Side-chain substitutions in a minibinder against an EthD domain-containing protein

The starting design is a 63-residue minibinder that lays two helices against an EthD domain-containing protein from Auricularia subglabra, whose sequence as given here may cover only one domain. All structures and binding outcomes described below come from computation, and none has been measured.

Target sequence: MPQLVKLSLYIKRKEGVSMEFFHKHWSGEHAKIIMGLPIAQKVLVKYCQYHVNSQQLAALSAITKPVHFDGVAEFWGRSYEDLAAFISDPEFIRLVWPDGEKFLDTAASEAFIGYEAVKHEVKVESEM

Starting design: LMELAAMMWNNFAMYLIYLGKAERAKDPREREELLEKAERAYENYRRVHEEYRRRRREEEARQ

The predicted pose of the binder on its target:
Amino acid sequence: MPQLVKLSLYIKRKEGVSMEFFHKHWSGEHAKIIMGLPIAQKVLVKYCQYHVNSQQLAALSAITKPVHFDGVAEFWGRSYEDLAAFISDPEFIRLVWPDGEKFLDTAASEAFIGYEAVKHEVKVESEM
Amino acid sequence: LMELAAMMWNNFAMYLIYLGKAERAKDPREREELLEKAERAYENYRRVHEEYRRRRREEEARQ
């Protein structure tokens, strides 16, 4: 099986936007816009959001230098070209980017490309 | 600002395309040339991103 390529977008909350609104809007409406794009349905294998816990970030500063991002948008594709098509799609730019400007510091975003090497994984079933 | 955002992501897409081509290249010289093209596309992405940041700040300052 070919190794999946991962595009990571490190994002920062826009000044004046609450942490609550940032996480809620990103997880809800923003994600819905992305998954509504035909290109996303065509090329993305997986889409995840890593939501930074800001309270725990302060605790980590005594041990390591904390990162200055509020989240990571994570997109997996079958090739570099598939992810290129996703990020440069006219509808991504027209619909996703302006929505991001409502709650993200788009100027502070950083994009990275790579792959994920899973070293351990166990299915975790939901329990009540 | 939409035009700059489009230009920014188009350059990042070119970076990804050159990386994909370099990964498949069999000839080490061809691979190195493709990686240099990828680096230039990434530099263009960073330059346009900085221009986007600058113009965004200027527009916000007018209010």
């Amino acid at each position: 099986m070919p190794q999946l390529v991962k595009l990571s977008l490190y994002i920062k909350r826009k000044e004046g936007v609450s942490m609550e609104f940032f996480h809620k809007h990103w997880s809800g409406e923003h994600a819905k816009i992305i998954m509504g794009l035909p290109i996303a349905q065509k090329v993305l294998v997986k889409y995840c959001q890593y939501h930074v816990n800001s309270q725990q970030l302060a605790a980590l500063s005594a041990i390591t230098k904390p990162v200055h991002f509020d989240g990571v948008a994570e997109f997996w594709g079958r090739s570099y070209e598939d992810l290129a098509a996703f990020i440069s799609d006219p509808e991504f730019i027209r619909l996703v980017w302006p929505d991001g400007e409502k709650f993200l510091d788009t100027a502070a975003s950083e994009a990275f490309i790579g792959y994920e090497a899973v070293k351990h994984e166990v299915k975790v079933e939901s329990e009540m | 600002l939409m035009e700059l955002a489009a230009m920014m992501w188009n350059n990042f897409a070119m970076y990804l395309i050159y990386l994909g081509k370099a990964e498949r290249a069999k000839d080490p010289r061809e691979r190195e040339e493709l990686l240099e093209k990828a680096e230039r596309a990434y530099e263009n992405y960073r330059r346009v991103h900085e221009e986007y940041r600058r113009r965004r700040r200027e527009e916000e300052a007018r209010q």

The binder's first helix makes mostly hydrophobic contacts. M2, A5, A6 and M8 gather around target I93, W97 and P98, while W9, F12 and Y15 reach toward target strand residues that include L7, A111 and I113. Farther along, A13, L16, I17 and L19 cover the target helix bearing Y80, L83 and A84, and R24 pairs with target E81. The second helix is more polar. R46 pairs with target E110, H49 and R53 hydrogen-bond to the backbone of target A107, and Y52 hydrogen-bonds to target W97, E101 and T106.

Each mutant is made from, and compared with, the best design so far, called the template. Substitutions are always in the binder, and target residues are identified as such.

The first mutant combines G20->L and R53->S. G20 only grazes target Y80 and E81, whereas R53 rests on target A107 and bonds to its backbone. The mutant comes out far behind in the prediction, and the starting design remains the template. No reliable binding pose emerges, so crowding by leucine and loss of the arginine contacts are only possible explanations.

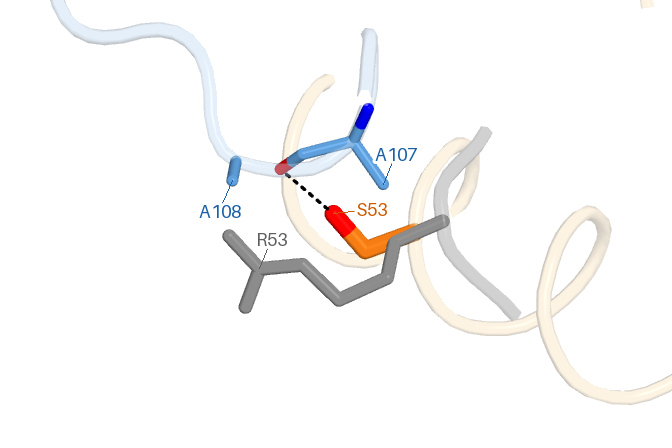
The R53->S substitution beside target A107 and A108, with the old side chain in gray, the new one in orange and target residues in blue. The close-ups each come from a single predicted structure, whose polar contacts are dashed; the discussion ignores those that don't recur across predictions.

A5->V alters a first-helix alanine that lies against target W97. The substitution is predicted to improve binding and is carried forward. Valine keeps that contact, while binder W9 trades target L9 for target I93. The two added methyl groups probably fill the space beside the tryptophan ring more completely.

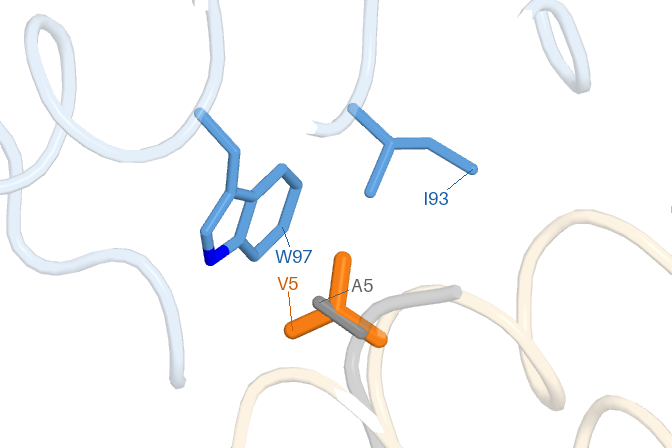
The A5->V substitution, with target I93 and W97.

N10->D and R56->L are tried together. N10 brushes target S88, and R56 touches target A107 while lying near the like charge of target K14. Predicted binding is about the same, so the template stays. D10 remains peripheral, L56 hardly reaches target T106 and A107, and binder W9 and Y52 lose contact with target I93 and A107, respectively. Relief of charge repulsion may be offset by poorer packing.

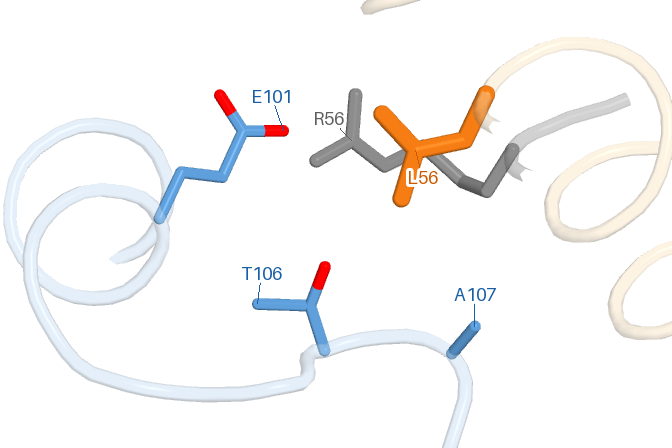
The R56->L substitution, with target E101, T106 and A107.

G20->N adds a polar side chain where glycine skims target Y80 and E81. This mutant is expected to be a weaker binder and is set aside. Asparagine settles against target Y80, but the salt bridge between binder R24 and target E81 disappears. The helices seem to approach so closely here that a side chain disturbs neighboring interactions.

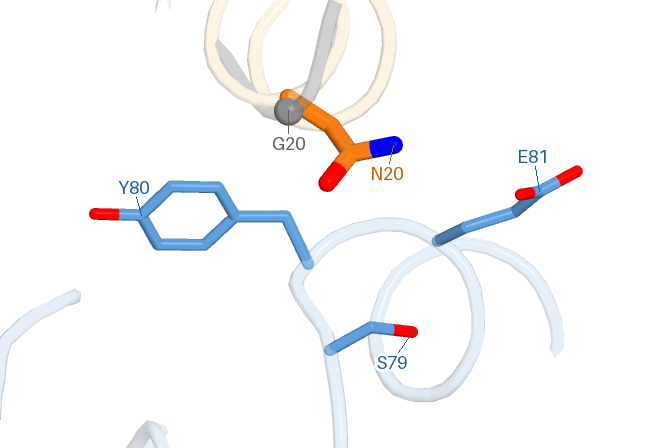
The G20->N substitution, with target S79, Y80 and E81.

F12->M and A13->K change the middle of the first helix, where F12 meets target L7 and A111 and A13 faces target A84. The predicted effect is strongly negative. M12 contacts target I87 instead of the strands, K13 extends across target A84 and S88, and the surrounding contacts rearrange, with binder W9 leaving target A111 and Y15 leaving target I113. The helix may be lifted away from the strands, although either substitution could be responsible.

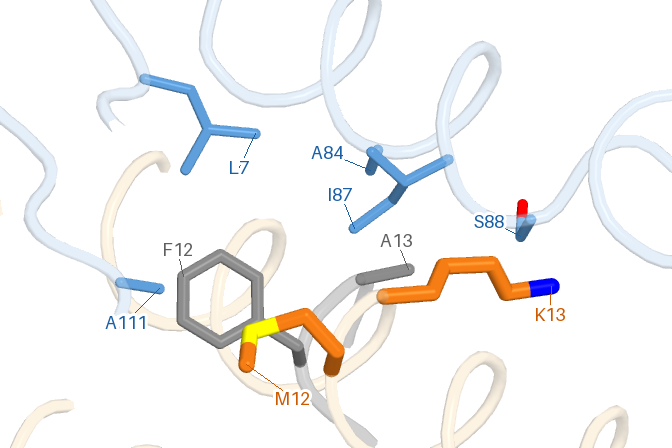
The A13->K and F12->M substitutions, with target L7, A84, I87, S88 and A111.

Another mutant carries W9->L and R53->H. W9 sits among target I87, I93, W97 and A111, and R53 engages target A107 and forms a salt bridge with target E110. The pair comes out ahead in the prediction and becomes part of the template. Binder L9 lies against target F92 and W97, H53 rests on target T106 and A107, and H49 gains a hydrogen bond to the backbone of target T106. Some contacts are lost, including the pairing of binder R46 with target E110. A smaller residue at position 9 may let the helices seat more comfortably, but the two contributions cannot be separated.

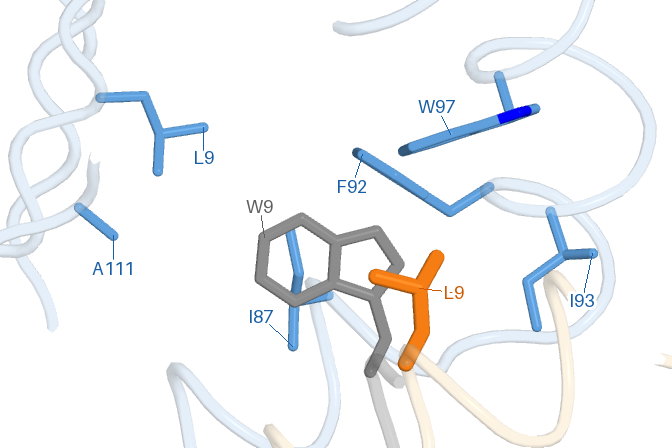
The binder's W9->L substitution, with target L9, I87, F92, I93, W97 and A111.

L16->M is paired with G20->A. L16 fits against target L83, A84 and I113, while G20 has only glancing contact with target Y80 and E81. Together they are predicted to impair binding severely. Methionine keeps the leucine's partners and alanine touches target Y80, yet binder F12 loses target L7 and L19 loses target Y80. Even a methyl group at position 20 might wedge the helices apart, in keeping with the asparagine result, though the more flexible methionine could also contribute.

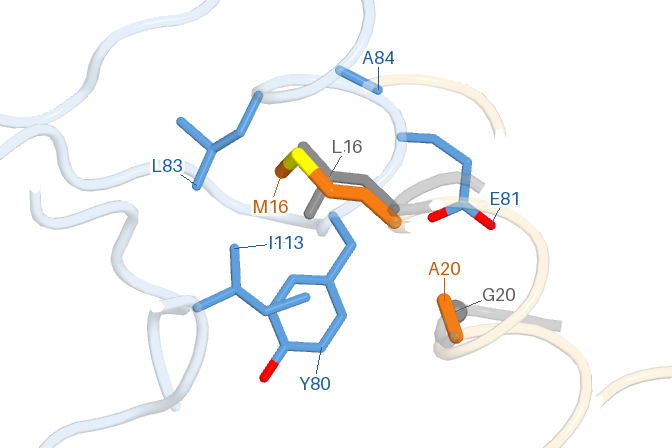
The L16->M and G20->A substitutions, with target Y80, E81, L83, A84 and I113.

L19->F and Y52->W enlarge one residue on each helix. L19 leans on target Y80, and Y52 both packs against and hydrogen-bonds to target W97 and E101. In the prediction, this mutant falls far behind. Both new rings touch the same partners as before, but the hydrogen bonds at position 52 are gone. Loss of the tyrosine hydroxyl is a plausible cause, with added bulk at either site another.

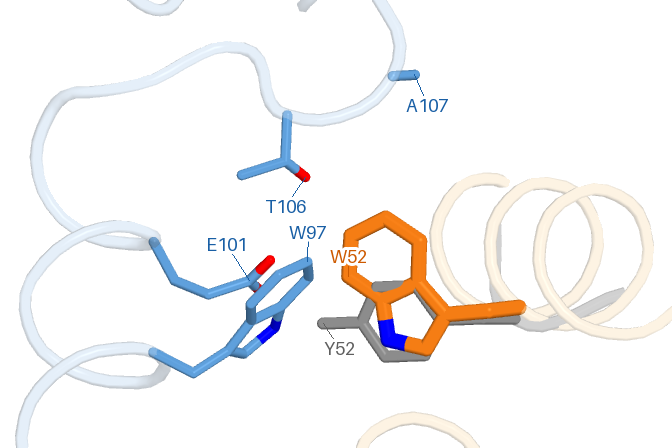
The Y52->W substitution, with target W97, E101, T106 and A107.

Y52->R changes only the tyrosine held against target W97 and E101. The predicted effect is negative, and tyrosine is retained. Arginine forms a salt bridge with target E101 but gives up target W97. A charge pair apparently cannot replace a ring and hydroxyl that engage both residues at once.

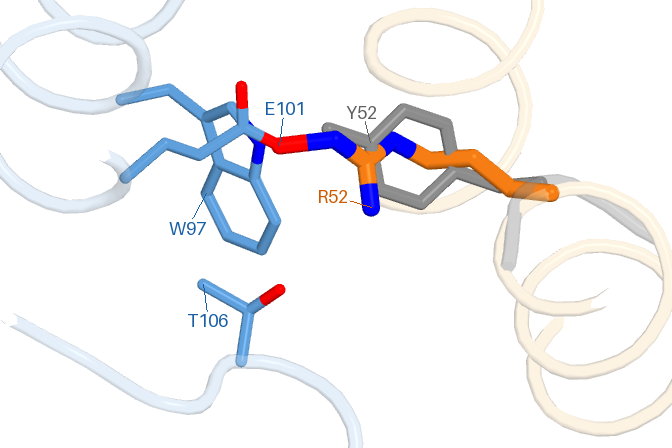
The Y52->R substitution, with target W97, E101 and T106.

F12->L and A13->V place branched aliphatic residues where phenylalanine touches target L7 and A111 and alanine touches target A84. The result is expected to be a much weaker binder. It cannot be placed on the target with confidence, leaving no contacts to interpret. Leucine may be too short to reach the strands, or valine too wide for the space opposite target A84.

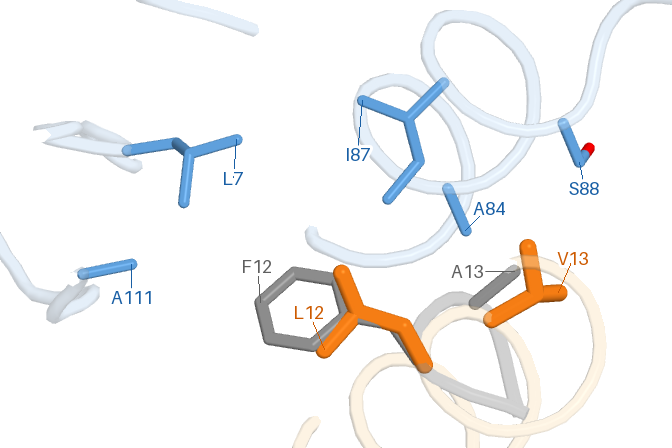
The A13->V and F12->L substitutions, with target L7, A84, I87, S88 and A111.

I17->T makes a residue that borders target A84 smaller and more polar. The predicted effect is neutral, and the template keeps isoleucine. Threonine only brushes target E81 and A84, which suggests that packing from position 17 contributes little.

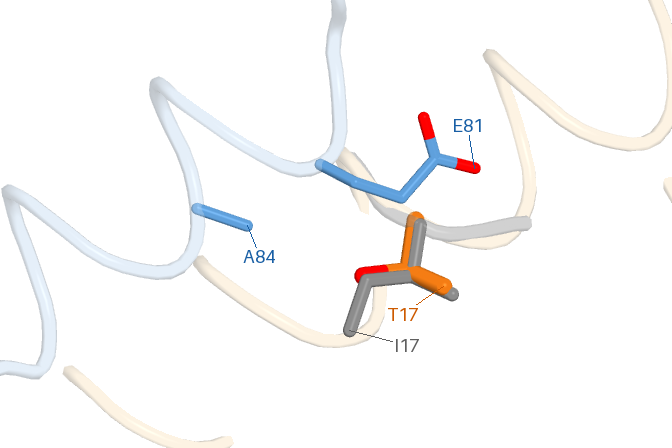
The I17->T substitution, with target E81 and A84.

L16->I and H53->N replace the leucine on target L83, A84 and I113 and the histidine on target T106 and A107. The mutant comes out level in the prediction and is not adopted. I16 exchanges target L83 for Y80, N53 keeps only target A107, and binder E23 gains a hydrogen bond to target Y80. These modest gains and losses may balance.

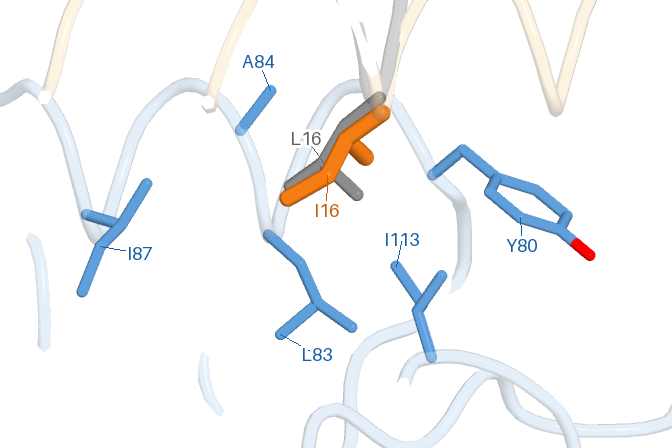
The L16->I substitution, with target Y80, L83, A84, I87 and I113.

A13->I enlarges the alanine facing target A84, and the accompanying Y52->F removes the hydroxyl from the tyrosine bonded to target W97 and E101. This combination is predicted to impair binding greatly. No dependable pose is found. Crowding at position 13 and missing hydrogen bonds at position 52 would both agree with earlier mutants, but neither is isolated here.

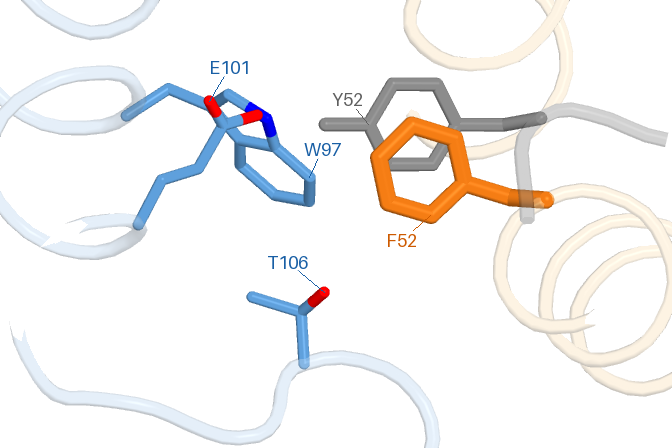
The Y52->F substitution, with target W97, E101 and T106.

M8->H and E23->V lie toward opposite ends of the first helix, where M8 touches target W97 and E23 touches target Y80. The predicted effect is large and negative. Both new residues keep those partners, and binder L9 even gains target I93, so the contacts do not explain the result. Histidine's polarity or valine's low helix propensity might play a part.

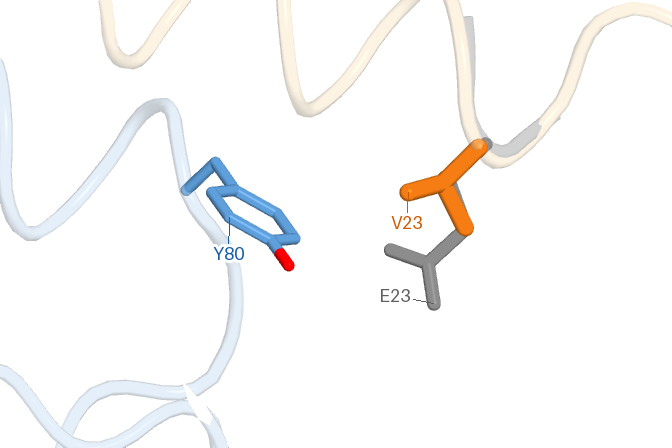
The E23->V substitution, with target Y80.

L16->I is next made alone, at the leucine contacting target L83, A84 and I113. Predicted binding is essentially unchanged, and leucine stays. Isoleucine again holds target A84 and I113 while shifting to target Y80, to which binder E23 again hydrogen-bonds. The site appears to accept either branched isomer, and the resemblance to the earlier pair implies that H53->N matters little.

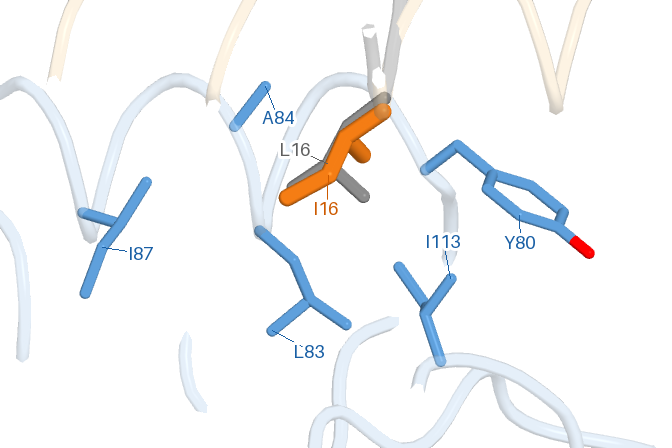
The L16->I substitution, surrounded by target Y80, L83, A84, I87 and I113.

H49->R and R56->K both fall on the second helix. H49 bonds to the backbone of target T106 and touches target A107, while R56 pairs with target E101 but sits near target K14. This mutant is expected to be a stronger binder and becomes the template. R49 hydrogen-bonds to the backbone of target T106, A107 and S109. K56 lies against target E101 and keeps the salt bridge without the close like charge, and binder R46 regains target E110. Arginine's long, donor-rich side chain probably suits the exposed backbone carbonyls, and lysine may ease repulsion, but the benefit can be assigned only to the pair.

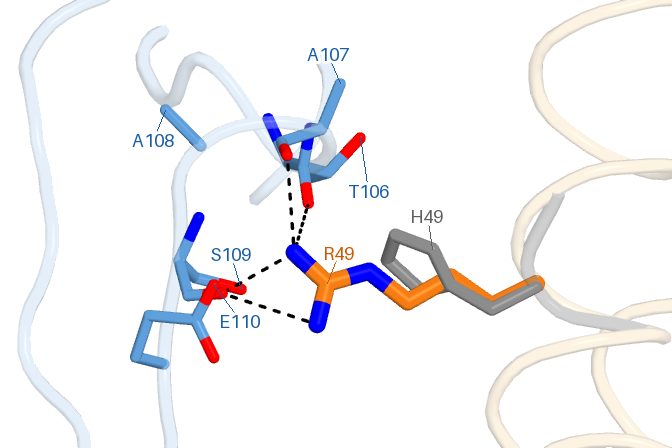
The H49->R substitution, with target T106, A107, A108, S109 and E110.

Y52->K puts a flexible cation in place of the tyrosine that engages target W97 and E101. It comes out behind in the prediction. Like arginine, lysine forms a salt bridge with target E101 and loses target W97, while binder L16 picks up target Y80. The agreement between the two cations suggests that this site needs more than complementary charge.

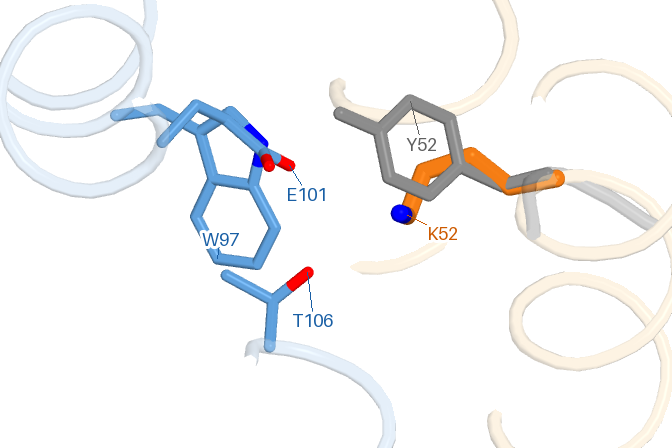
The Y52->K substitution, with target W97, E101 and T106.

L16->H and R24->N alter the leucine on target L83, A84 and I113 and the arginine paired with target E81. A far weaker binder is predicted. H16 retains only target I113, N24 has no stable partner, and binder L19 and R46 lose target Y80 and E110, respectively. A polar ring in a hydrophobic patch and the missing salt bridges are both likely costs, in unknown proportion.

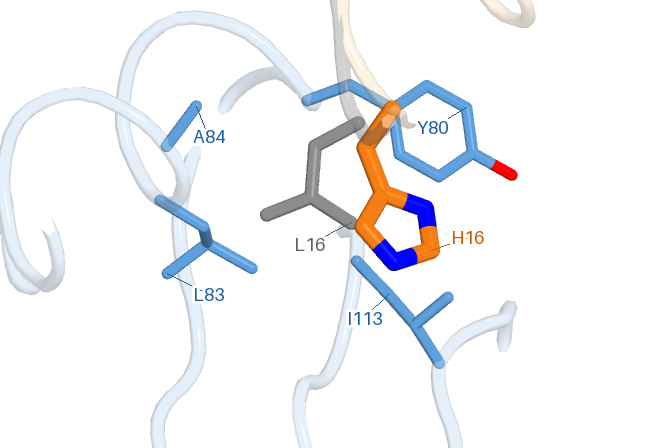
The L16->H substitution, with target Y80, L83, A84 and I113.

L19->V shortens the leucine resting on target Y80. The prediction shows no appreciable change, and the template is kept. Valine still reaches target Y80, and binder E23 gains a hydrogen bond to that residue, so a smaller aliphatic side chain seems sufficient here.

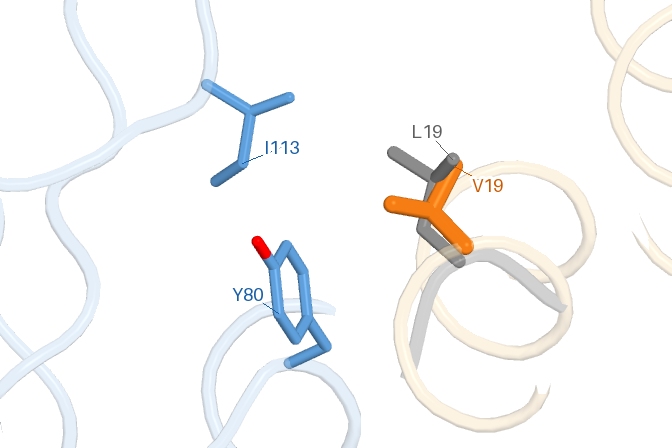
The L19->V substitution, with target Y80 and I113.

The best design overall carries A5->V, W9->L, H49->R, R53->H and R56->K. It comes out far ahead of the starting design in the prediction, and its interface is modelled with confidence.

Final design: LMELVAMMLNNFAMYLIYLGKAERAKDPREREELLEKAERAYENYRRVREEYHRRKREEEARQ

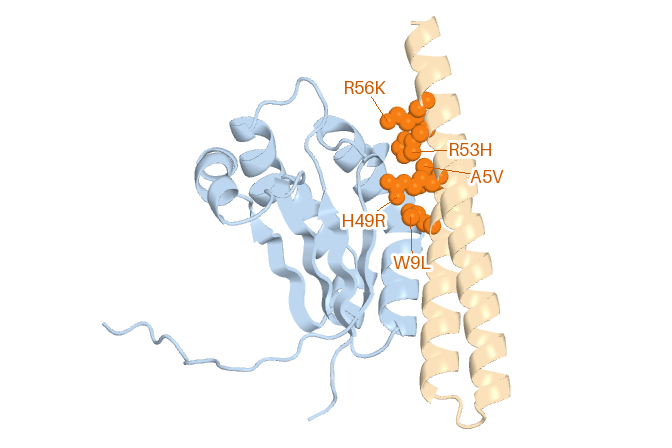
The whole final complex, with the target in pale blue, the binder in pale orange and the side chains that differ from the start as orange spheres.

Against this target, the predictions favor a closely fitting hydrophobic face on the first helix. V5, M8 and L9 cover target F92, I93 and W97, with valine the only gain traced to a single substitution. F12 reaches target L7, I87 and A111, and leucine or isoleucine at position 16 spans target A84 and I113. Alanine at 13 and glycine at 20 appear to allow a close approach, and R24 anchors the edge at target E81. Threonine at 17 and valine at 19 are tolerated.

On the second helix, the predictions favor specific polar contacts. Tyrosine at 52 offers both a ring and a hydroxyl to target W97 and E101, arginine at 49 bonds to the target backbone at T106, A107 and S109, and R46 and K56 meet target E110 and E101. Position 53 accepts histidine or asparagine.

The changes most directly disfavored in the predictions are asparagine at position 20 and a cation in place of Y52. Larger residues at 13, other side chains at 20, replacement of F12, histidine at 16, loss of R24 and other aromatics at 52 also look best avoided, as do M8->H, L16->M, L19->F and E23->V, although the evidence against each of these comes only from paired substitutions.